An exposed run of hydrophobic side chains and open backbone, bordered by both acidic and basic residues, poses a mixed chemical problem: a binder has to cover the nonpolar surface while accommodating the polar groups around it. Such a site lies on a bacterial VOC family protein, and the binder here is a nanobody (VHH) of 112 residues.

The target sequence, which may be one domain of the protein, is: MKRNLQYEFHHFGIPLQDGRCEGTFSEKAGMLTSDNPGKFKVQWHRFTDDSPLHPLLKTVPHVAFKVDNLSAAIRDEDIILGPYEPIDDYFVAVINDAGVPIELIQTTLTDEELWERARTGKGSLYRK

The starting nanobody is: EVQLVESGGGLVQAGGSLRLSCVASGIKLSSGTRAWYRQPPGNERDWVATIFGAFITYADSVKGRFTVSRDNAKNTLYLQMNSLEPEDTATYYCWDQFAKIWGQGTLVTVSS

Modelled complex:
Amino acid sequence: MKRNLQYEFHHFGIPLQDGRCEGTFSEKAGMLTSDNPGKFKVQWHRFTDDSPLHPLLKTVPHVAFKVDNLSAAIRDEDIILGPYEPIDDYFVAVINDAGVPIELIQTTLTDEELWERARTGKGSLYRK
Amino acid sequence: EVQLVESGGGLVQAGGSLRLSCVASGIKLSSGTRAWYRQPPGNERDWVATIFGAFITYADSVKGRFTVSRDNAKNTLYLQMNSLEPEDTATYYCWDQFAKIWGQGTLVTVSS
């Protein structure tokens, strides 16, 4: 196993327990996501009671990093979600690092391409 | 006690098909993430496919050839493997997110 994996910060995800959350709803995930394309890369999420996502993801903020090799990055980790492809050409897994959800992303998409696909529903997260 | 038991492996010629099963006990398949992994002889375990709620995702190396399905009444996850290649030779494992356990694996050997 290579020890020189590179991790590039991508965003924080903040689970909201109460209040309003504008954004795009995924029925499959039971999750509403409010993207923040602004200066501070922060997403907000609100979850339905029947969301199948791991409890840590629904209660603890997560930090996300891009990696060049998702399979290597998750090897020997405590995986709590995925790997899966929520947006076309954008692969994600989430691991539990001492109680903190760490999202690991493998993609060739630019942030602009990713946002456009998310906005137009191009991915399994939003398709029926 | 929670267990995952894989079955359906065997010897098959290249171009052939196999269907693997993963039967869960002590935990319901319909909750959380379940995945197929494989470990080729002498190599590390690699991700093959994930099912999580209504999401089904495949590694690029198996897309179009492998299909995951599930039968919640039988608490069973399936991996249908078509157009098998010698490079698919591996022990195939089922993994469960909540139990954080692996099955014992089922060996698939694809001969040319």
């Amino acid at each position: 196993m290579k020890r020189n994996l590179q991790y590039e910060f991508h965003h924080f995800g903040i689970p909201l327990q109460d209040g309003r959350c504008e954004g795009t709803f995924s029925e499959k995930a039971g999750m509403l996501t409010s993207d923040n394309p602004g200066k501070f890369k922060v997403q907000w999420h609100r979850f339905t009671d029947d969301s199948p996502l791991h409890p840590l993801l629904k209660t603890v903020p997560h930090v996300a990093f891009k990696v060049d090799n998702l399979s290597a990055a998750i090897r020997d980790e405590d995986i709590i979600l995925g790997p899966y492809e929520p947006i076309d050409d954008y692969f994600v897994a989430v691991i539990n690092d001492a109680g903190v959800p760490i999202e690991l992303i493998q993609t060739t998409l630019t942030d602009e391409e990713l946002w456009e696909r998310a906005r137009t529903g191009k991915g399994s997260l939003y398709r029926k | 006690e929670v267990q995952l038991v894989e079955s359906g492996g065997g010897l098959v010629q290249a171009g052939g098909s196999l269907r693997l099963s993963c039967v869960a006990s002590g935990i319901k398949l319909s909750s959380g993430t379940r995945a197929w992994y494989r470990q080729p002889p002498g190599n590390e375990r690699d991700w093959v496919a994930t099912i999580f709620g209504a999401f089904i995702t495949y590694a690029d190396s198996v897309k179009g050839r492998f299909t995951v399905s599930r039968d919640n009444a039988k608490n069973t996850l399936y991996l249908q493997m078509n157009s098998l290649e010698p490079e698919d030779t591996a022990t195939y494992y089922c993994w469960d997110q909540f139990a954080k356990i692996w099955g014992q694996g089922t060996l698939v050997t694809v001969s040319s």

Structures and outcomes alike are computed, so a prediction rather than an assay decides each comparison. Each variant is built on, and compared with, the best design so far, called the reference.

In the starting model, the binder's CDR2 lies across target residues Leu81 to Glu85 and reaches toward Lys28, while CDR3 meets target Asp78 to Ile80. The framework also takes part. Its Trp47 rests against target Pro83 and Phe91, and its Asp46 and Lys63 form salt bridges with target Arg75 and Glu85, respectively.

Aspartate in place of Phe55, in CDR2, is predicted to boost binding. The phenyl ring lies against target Lys28, Ala29, Tyr84, Ser124 and Leu125. Aspartate gives up most of that packing, keeps Ser124, and forms salt bridges with target Lys28 and Arg127. Nearby, binder Phe52 shifts from target Pro52 and Leu53 toward Lys28 and Ala29. Pairing with two basic side chains appears to be worth more here than aromatic coverage, and this variant becomes the reference.

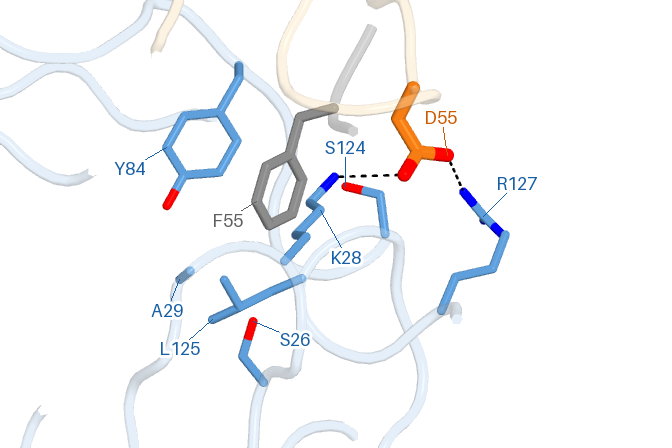
Aspartate in place of Phe55 is shown near target Lys28, Ser124 and Arg127, with the old side chain gray, the new one orange and target residues blue. Here and below, any dashes link polar atoms that lie close in one sampled model; some don't hold up in repeat predictions, and the text doesn't count them.

A variant with asparagine in place of Asp55 and methionine in place of Lys100, in CDR3, comes out far behind in the prediction. In the reference, Asp55 holds its salt bridges, whereas Lys100 only grazes target Asp78. The variant cannot be placed reliably on the target, so its contacts are unknown. Asparagine keeps the shape of aspartate without the charge, which makes the loss of ion pairing a plausible cause, although the two mutations are not separated. Neither is kept.

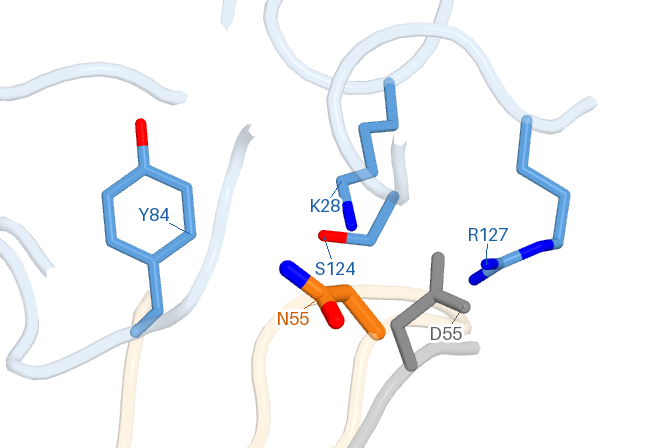
Asparagine in place of Asp55 is laid onto the earlier design's pose, beside target Lys28, Ser124 and Arg127.

Leucine in place of Gly32 and valine in place of Thr33, both in CDR1, together with asparagine in place of Thr57 in CDR2, are predicted to diminish binding sharply. The original CDR1 residues make only marginal contact, Gly32 with target Pro52 and Thr33 with target Leu81 and Gly82, while Thr57 sits against target Tyr84 and Phe91. No dependable arrangement emerges for the variant. Lost glycine flexibility or a more polar group beside the aromatic rings could each contribute, and the reference stands.

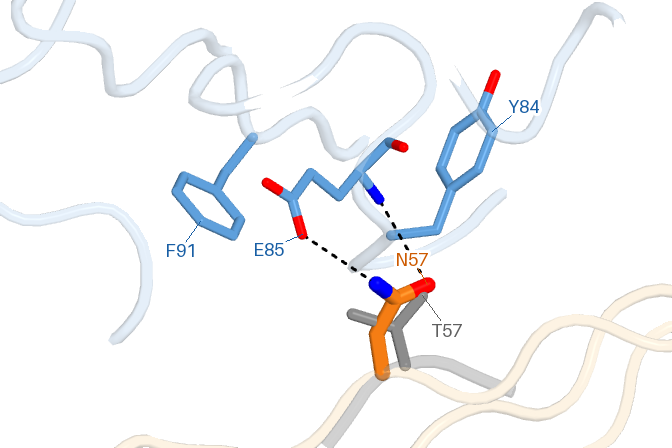
Asparagine in place of Thr57 is shown with target Tyr84, Glu85 and Phe91.

With alanine in place of Asp55 and aspartate in place of Gln97, in CDR3, the design falls far behind in the prediction. Alanine cannot pair with target Lys28 and Arg127, and aspartate puts a short, charged side chain where glutamine leans on target Ile80. Either could be costly, but the modelled complex is too uncertain to tell. Both mutations are dropped.

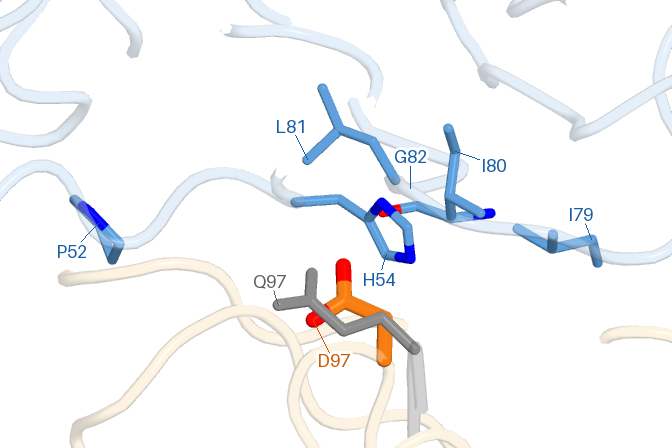
Aspartate in place of Gln97 is shown with target Ile79, Ile80 and Leu81.

Tryptophan in place of Thr50, in CDR2, is predicted to diminish binding greatly. Threonine makes a hydrogen bond to the backbone of target Pro83, near the middle of the interface. The tryptophan variant has no trustworthy placement, but this time a single mutation is responsible. The likely reading is that a large indole does not fit where a small hydroxyl-bearing residue approaches the target's main chain. Thr50 stays.

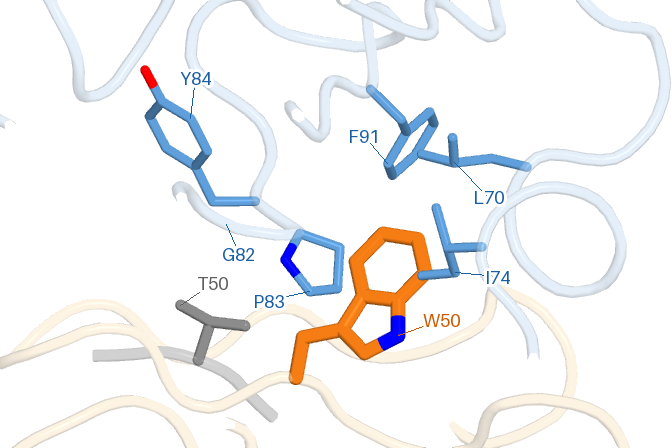
Tryptophan in place of Thr50 is shown with target Gly82, Pro83, Tyr84 and Phe91.

Combining methionine in place of Thr57 with alanine in place of Trp95, in CDR3, leaves the variant far behind in the prediction. Thr57 contacts target Tyr84 and Phe91, and Trp95 only brushes target Ile79. What their replacements touch cannot be established. Methionine may be too long for its position, or removing the tryptophan may deprive CDR3 of internal support. The reference is unchanged.

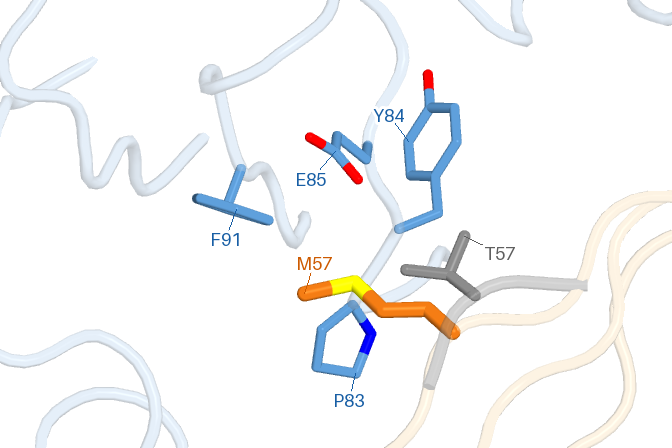
Methionine in place of Thr57 is shown with target Pro83, Tyr84, Glu85 and Phe91.

Tryptophan in place of Phe52 and serine in place of Thr57, both in CDR2, come out ahead in the prediction. Phe52 touches target Lys28, Ala29 and Tyr84, and the larger indole keeps these while adding Leu53, Leu81 and Leu125. Ser57 remains on target Tyr84, trades Phe91 for Glu85, and hydrogen-bonds to the Glu85 backbone. In the framework, the backbones of Arg45 and Trp47 gain hydrogen bonds to target Arg75 and Ser71, respectively, and Trp47 settles against target Phe91. Fuller coverage of a leucine-rich patch is a reasonable explanation, though neither mutation is tested alone. Both pass into the new reference.

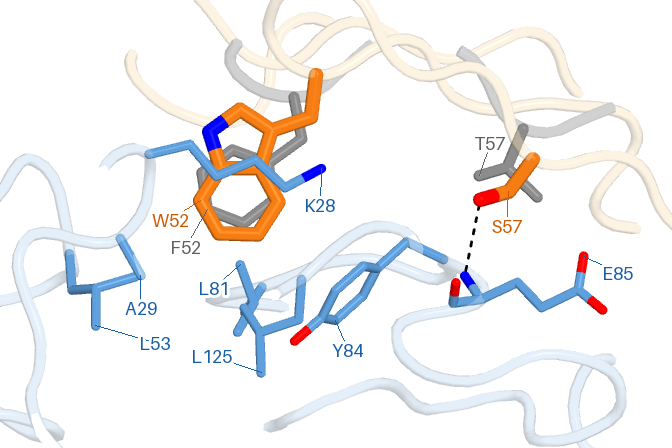
Tryptophan in place of Phe52 and serine in place of Thr57 are shown with target Leu53, Leu81, Tyr84, Glu85 and Leu125.

Methionine in place of Thr33 leaves predicted binding about the same. Threonine has no consistent partner in this reference, whereas methionine reaches target Leu81 and Tyr84. The backbone of binder Trp52 gains a hydrogen bond to target Lys28, and binder Phe98 meets target Pro52. However, the framework loses its new hydrogen bonds to Arg75 and Ser71, along with a contact between its Asp60 and target Phe91. The gains and losses may cancel, and the variant is not adopted.

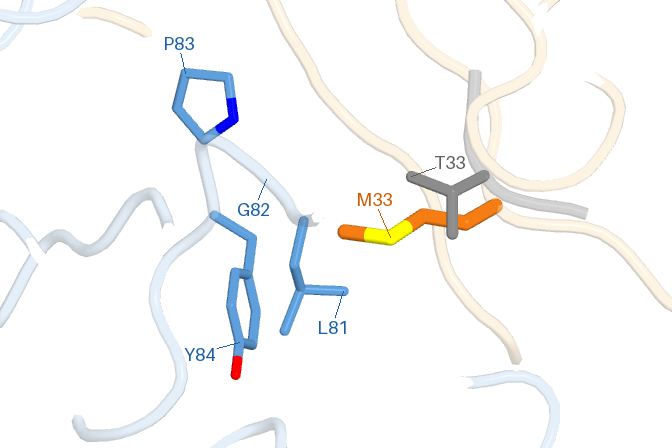
Methionine in place of Thr33 is shown with target Leu81, Gly82, Pro83 and Tyr84.

Methionine in place of Thr50, paired with tyrosine in place of Trp52, is predicted to diminish binding severely. Methionine lacks the hydroxyl that bonds to target Pro83, and tyrosine offers the target's leucines a smaller, more polar ring than tryptophan. No reliable complex is available to check either idea. The result agrees with the earlier intolerance of bulk at position 50, but tyrosine may share the blame, and neither mutation is retained.

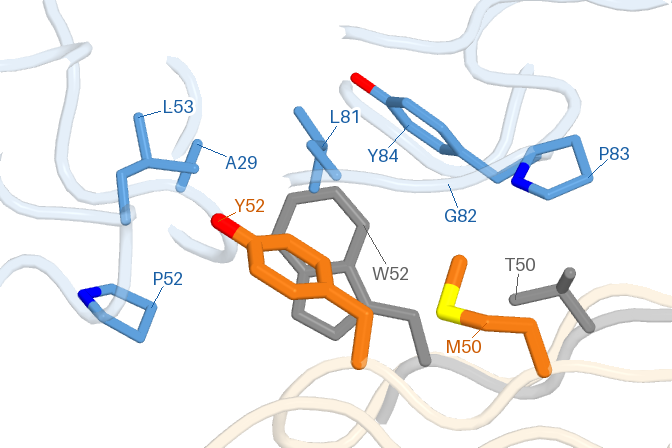
Tyrosine in place of Trp52 and methionine in place of Thr50 are shown with target Leu53, Leu81, Pro83 and Tyr84.

A variant carrying methionine in place of Thr33, with serine in place of Ala54 and glycine in place of Ile56 in CDR2, comes out ahead in the prediction. None of the replaced residues has a stable target contact. Met33 again lies on target Leu81 and Tyr84, with the same Trp52 hydrogen bond gained and the same framework contacts lost. Ser54 adds a hydrogen bond to the backbone of target Lys128, and binder Asp55 now also packs against target Arg127, while Gly56 has no steady partner. Because Met33 alone makes no clear difference, the gain probably depends on one or both CDR2 mutations, perhaps through the new bond or a more pliable loop. All three are carried forward.

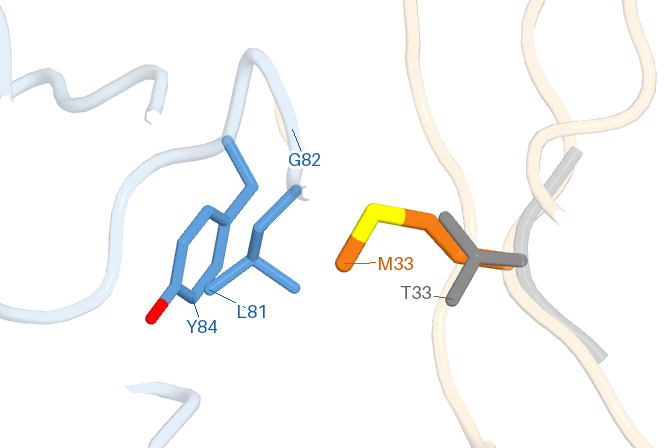
Methionine in place of Thr33 is shown with target Leu81, Gly82 and Tyr84.

Threonine in place of Arg34, in CDR1, is predicted to boost binding. Neither residue makes steady contact with the target. Elsewhere, binder Trp52 loses target Leu81, and binder Lys63 loses its salt bridge to target Glu85, so the contacts do not explain the improvement. An effect within the nanobody itself is possible. Thr34 joins the reference.

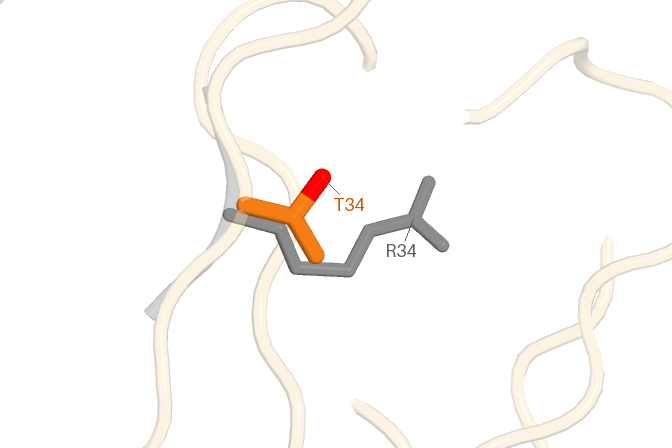
Threonine in place of Arg34 is shown, with no target residue close enough to be drawn.

Glycine in place of Ser57 and threonine in place of Tyr58, neighbours in CDR2, come out behind in the prediction. Serine packs against target Tyr84 and Glu85 and bonds to the Glu85 backbone, whereas glycine scarcely reaches Glu85. Position 58 stays peripheral with either residue. Binder Gly56 gains a main-chain hydrogen bond with Glu85, and Trp52 exchanges target Leu125 for Leu53 and Leu81. Meanwhile, Ser54 loses its main-chain bond to target Lys128, and Asp55 its packing on target Arg127. This suggests that the loop is seated less well against the target's C-terminal end, and the pair is set aside.

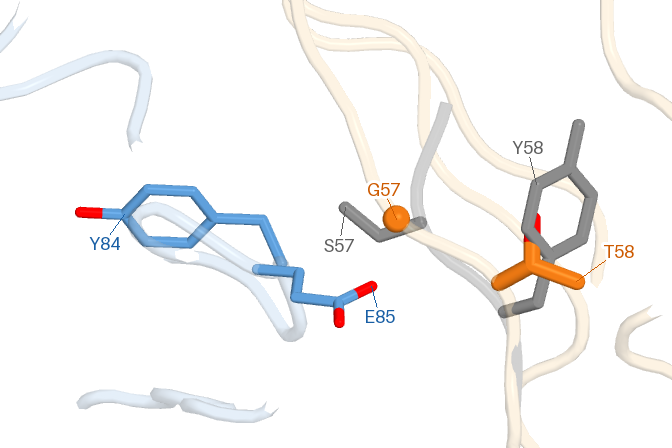
Glycine in place of Ser57 and threonine in place of Tyr58 are shown with target Tyr84 and Glu85.

Serine in place of Gly32, along with arginine in place of Lys100, is predicted to boost binding. Lysine only skims target His54, Asp78 and Ile80, but arginine forms a salt bridge with Asp78 and a hydrogen bond to the backbone of target Ile79. Binder Gln97 also gains a bond to the backbone of target Ile80. A guanidinium group can engage a carboxylate and a carbonyl at once, which may suit this acidic edge. Position 32 has no lasting contact before or after, though an indirect contribution is not excluded. Both mutations are kept.

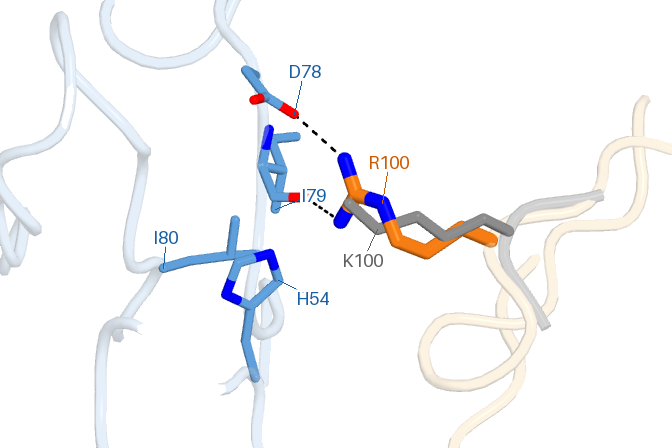
Arginine in place of Lys100 is shown with target His54, Asp78, Ile79 and Ile80.

With methionine in place of Gln97, the variant comes out about level in the prediction. Methionine preserves the packing against target Ile80 and Leu81 but lacks glutamine's hydrogen bonds to the backbone of target Ile79 and Ile80. Those bonds seem dispensable, or else the more hydrophobic side chain makes up for them. The reference keeps glutamine.

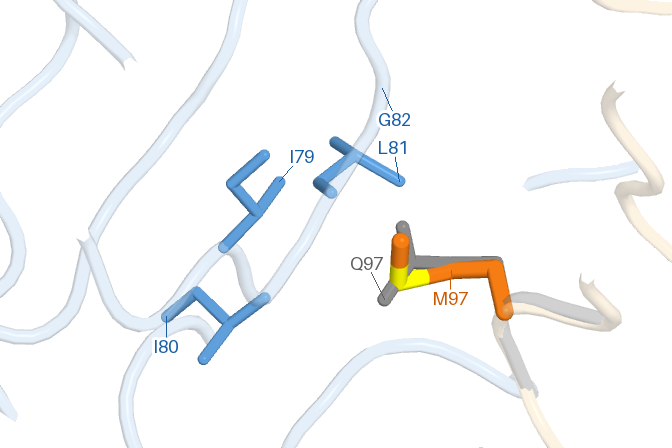
Methionine in place of Gln97 is shown with target Ile79, Ile80 and Leu81.

Tyrosine in place of Phe98, in CDR3, is predicted to diminish binding. Phenylalanine rests on target Pro52, which tyrosine hardly touches. Binder Met33 also loses target Gly82, and Ser54 its main-chain bond to target Lys128, although Trp52 regains target Leu53 and Lys63 its salt bridge to target Glu85. The added hydroxyl may be poorly accommodated beside this nonpolar surface. Phe98 remains.

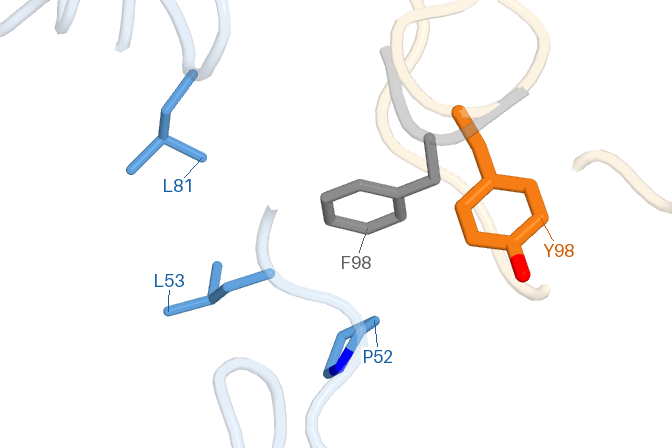
Tyrosine in place of Phe98 is shown with target Pro52, Leu53 and Leu81.

Phenylalanine in place of Tyr58 makes no appreciable difference to predicted binding. Both rings make only glancing contact with target Phe91, so the hydroxyl appears to contribute little. Tyrosine is retained.

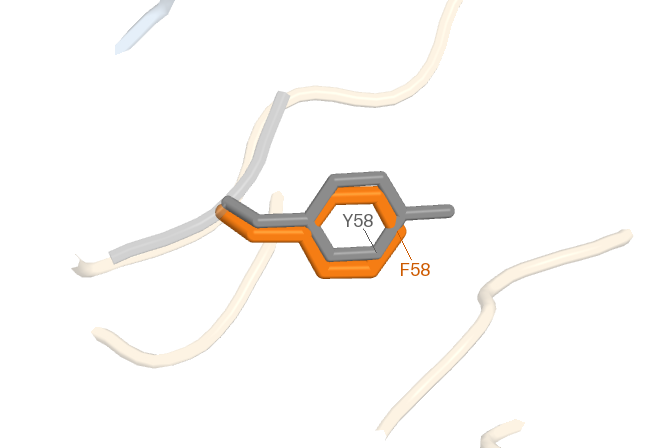
Phenylalanine in place of Tyr58 is shown, with no target residue near enough to appear.

Glutamate in place of Gln97 runs about even with the reference in the prediction. It gives up glutamine's contacts with target Ile79 and Ile80, but stays against target Leu81 and hydrogen-bonds to that residue's backbone. Three side chains of similar length are thus tolerated here. Negative charge alone is therefore unlikely to explain the earlier result with aspartate, which may reflect its shorter reach or the accompanying loss of Asp55. Gln97 stays.

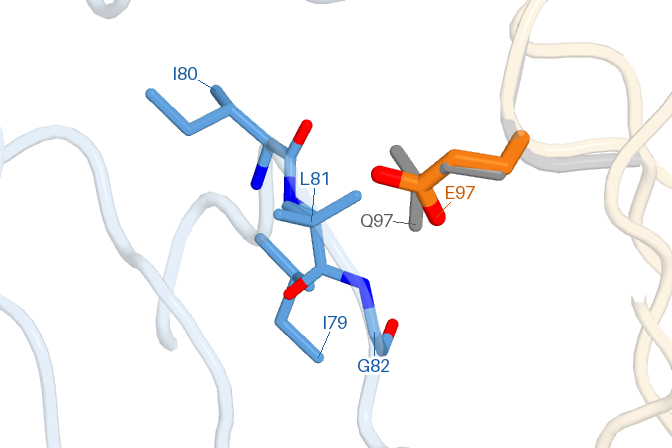
Glutamate in place of Gln97 is shown with target Ile79, Ile80, Leu81 and Gly82.

The best design overall carries Ser32, Met33, Thr34, Trp52, Ser54, Asp55, Gly56, Ser57 and Arg100. It comes out far ahead of the starting nanobody in the prediction, and its interface is modelled with confidence.

Its sequence is: EVQLVESGGGLVQAGGSLRLSCVASGIKLSSSMTAWYRQPPGNERDWVATIWGSDGSYADSVKGRFTVSRDNAKNTLYLQMNSLEPEDTATYYCWDQFARIWGQGTLVTVSS

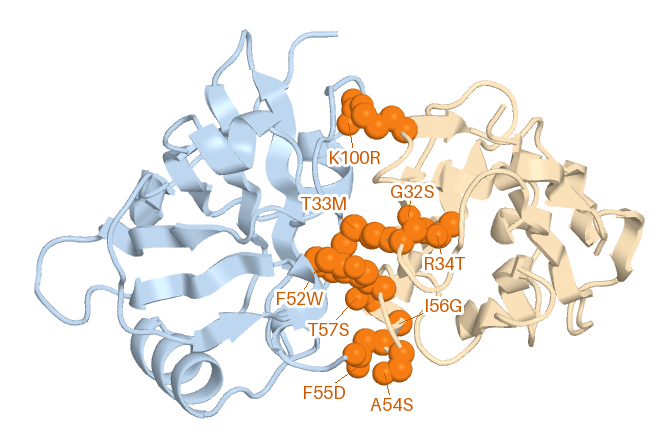
The whole final complex is shown with the target pale blue, the binder pale orange and the side chains that differ from the start as orange spheres.

Against this target, the predictions favor a hydrophobic centre with complementary charges at its edges. In the centre, binder Trp52 covers target Ala29, Tyr84 and Leu125, Trp47 covers Pro83 and Phe91, and Phe98 covers Pro52. Met33 adds packing but brings no gain alone. At the edges, the best-supported choice is aspartate at binder position 55, facing target Lys28 and Arg127. Arginine at 100 pairs with target Asp78, and the unvaried Asp46 with target Arg75. Small hydroxyl-bearing residues at 50, 54 and 57 bond to the target backbone at Pro83, Lys128 and Glu85, respectively. Threonine is preferred to arginine at 34 without an evident contact, while position 97 accepts glutamine, methionine or glutamate, and 58 accepts tyrosine or phenylalanine.

The predictions argue most directly against bulk at binder position 50 and tyrosine at 98. On the weaker evidence of combined mutations, they also discourage removing the charge at 55, placing tyrosine at 52, and using glycine, asparagine or methionine at 57.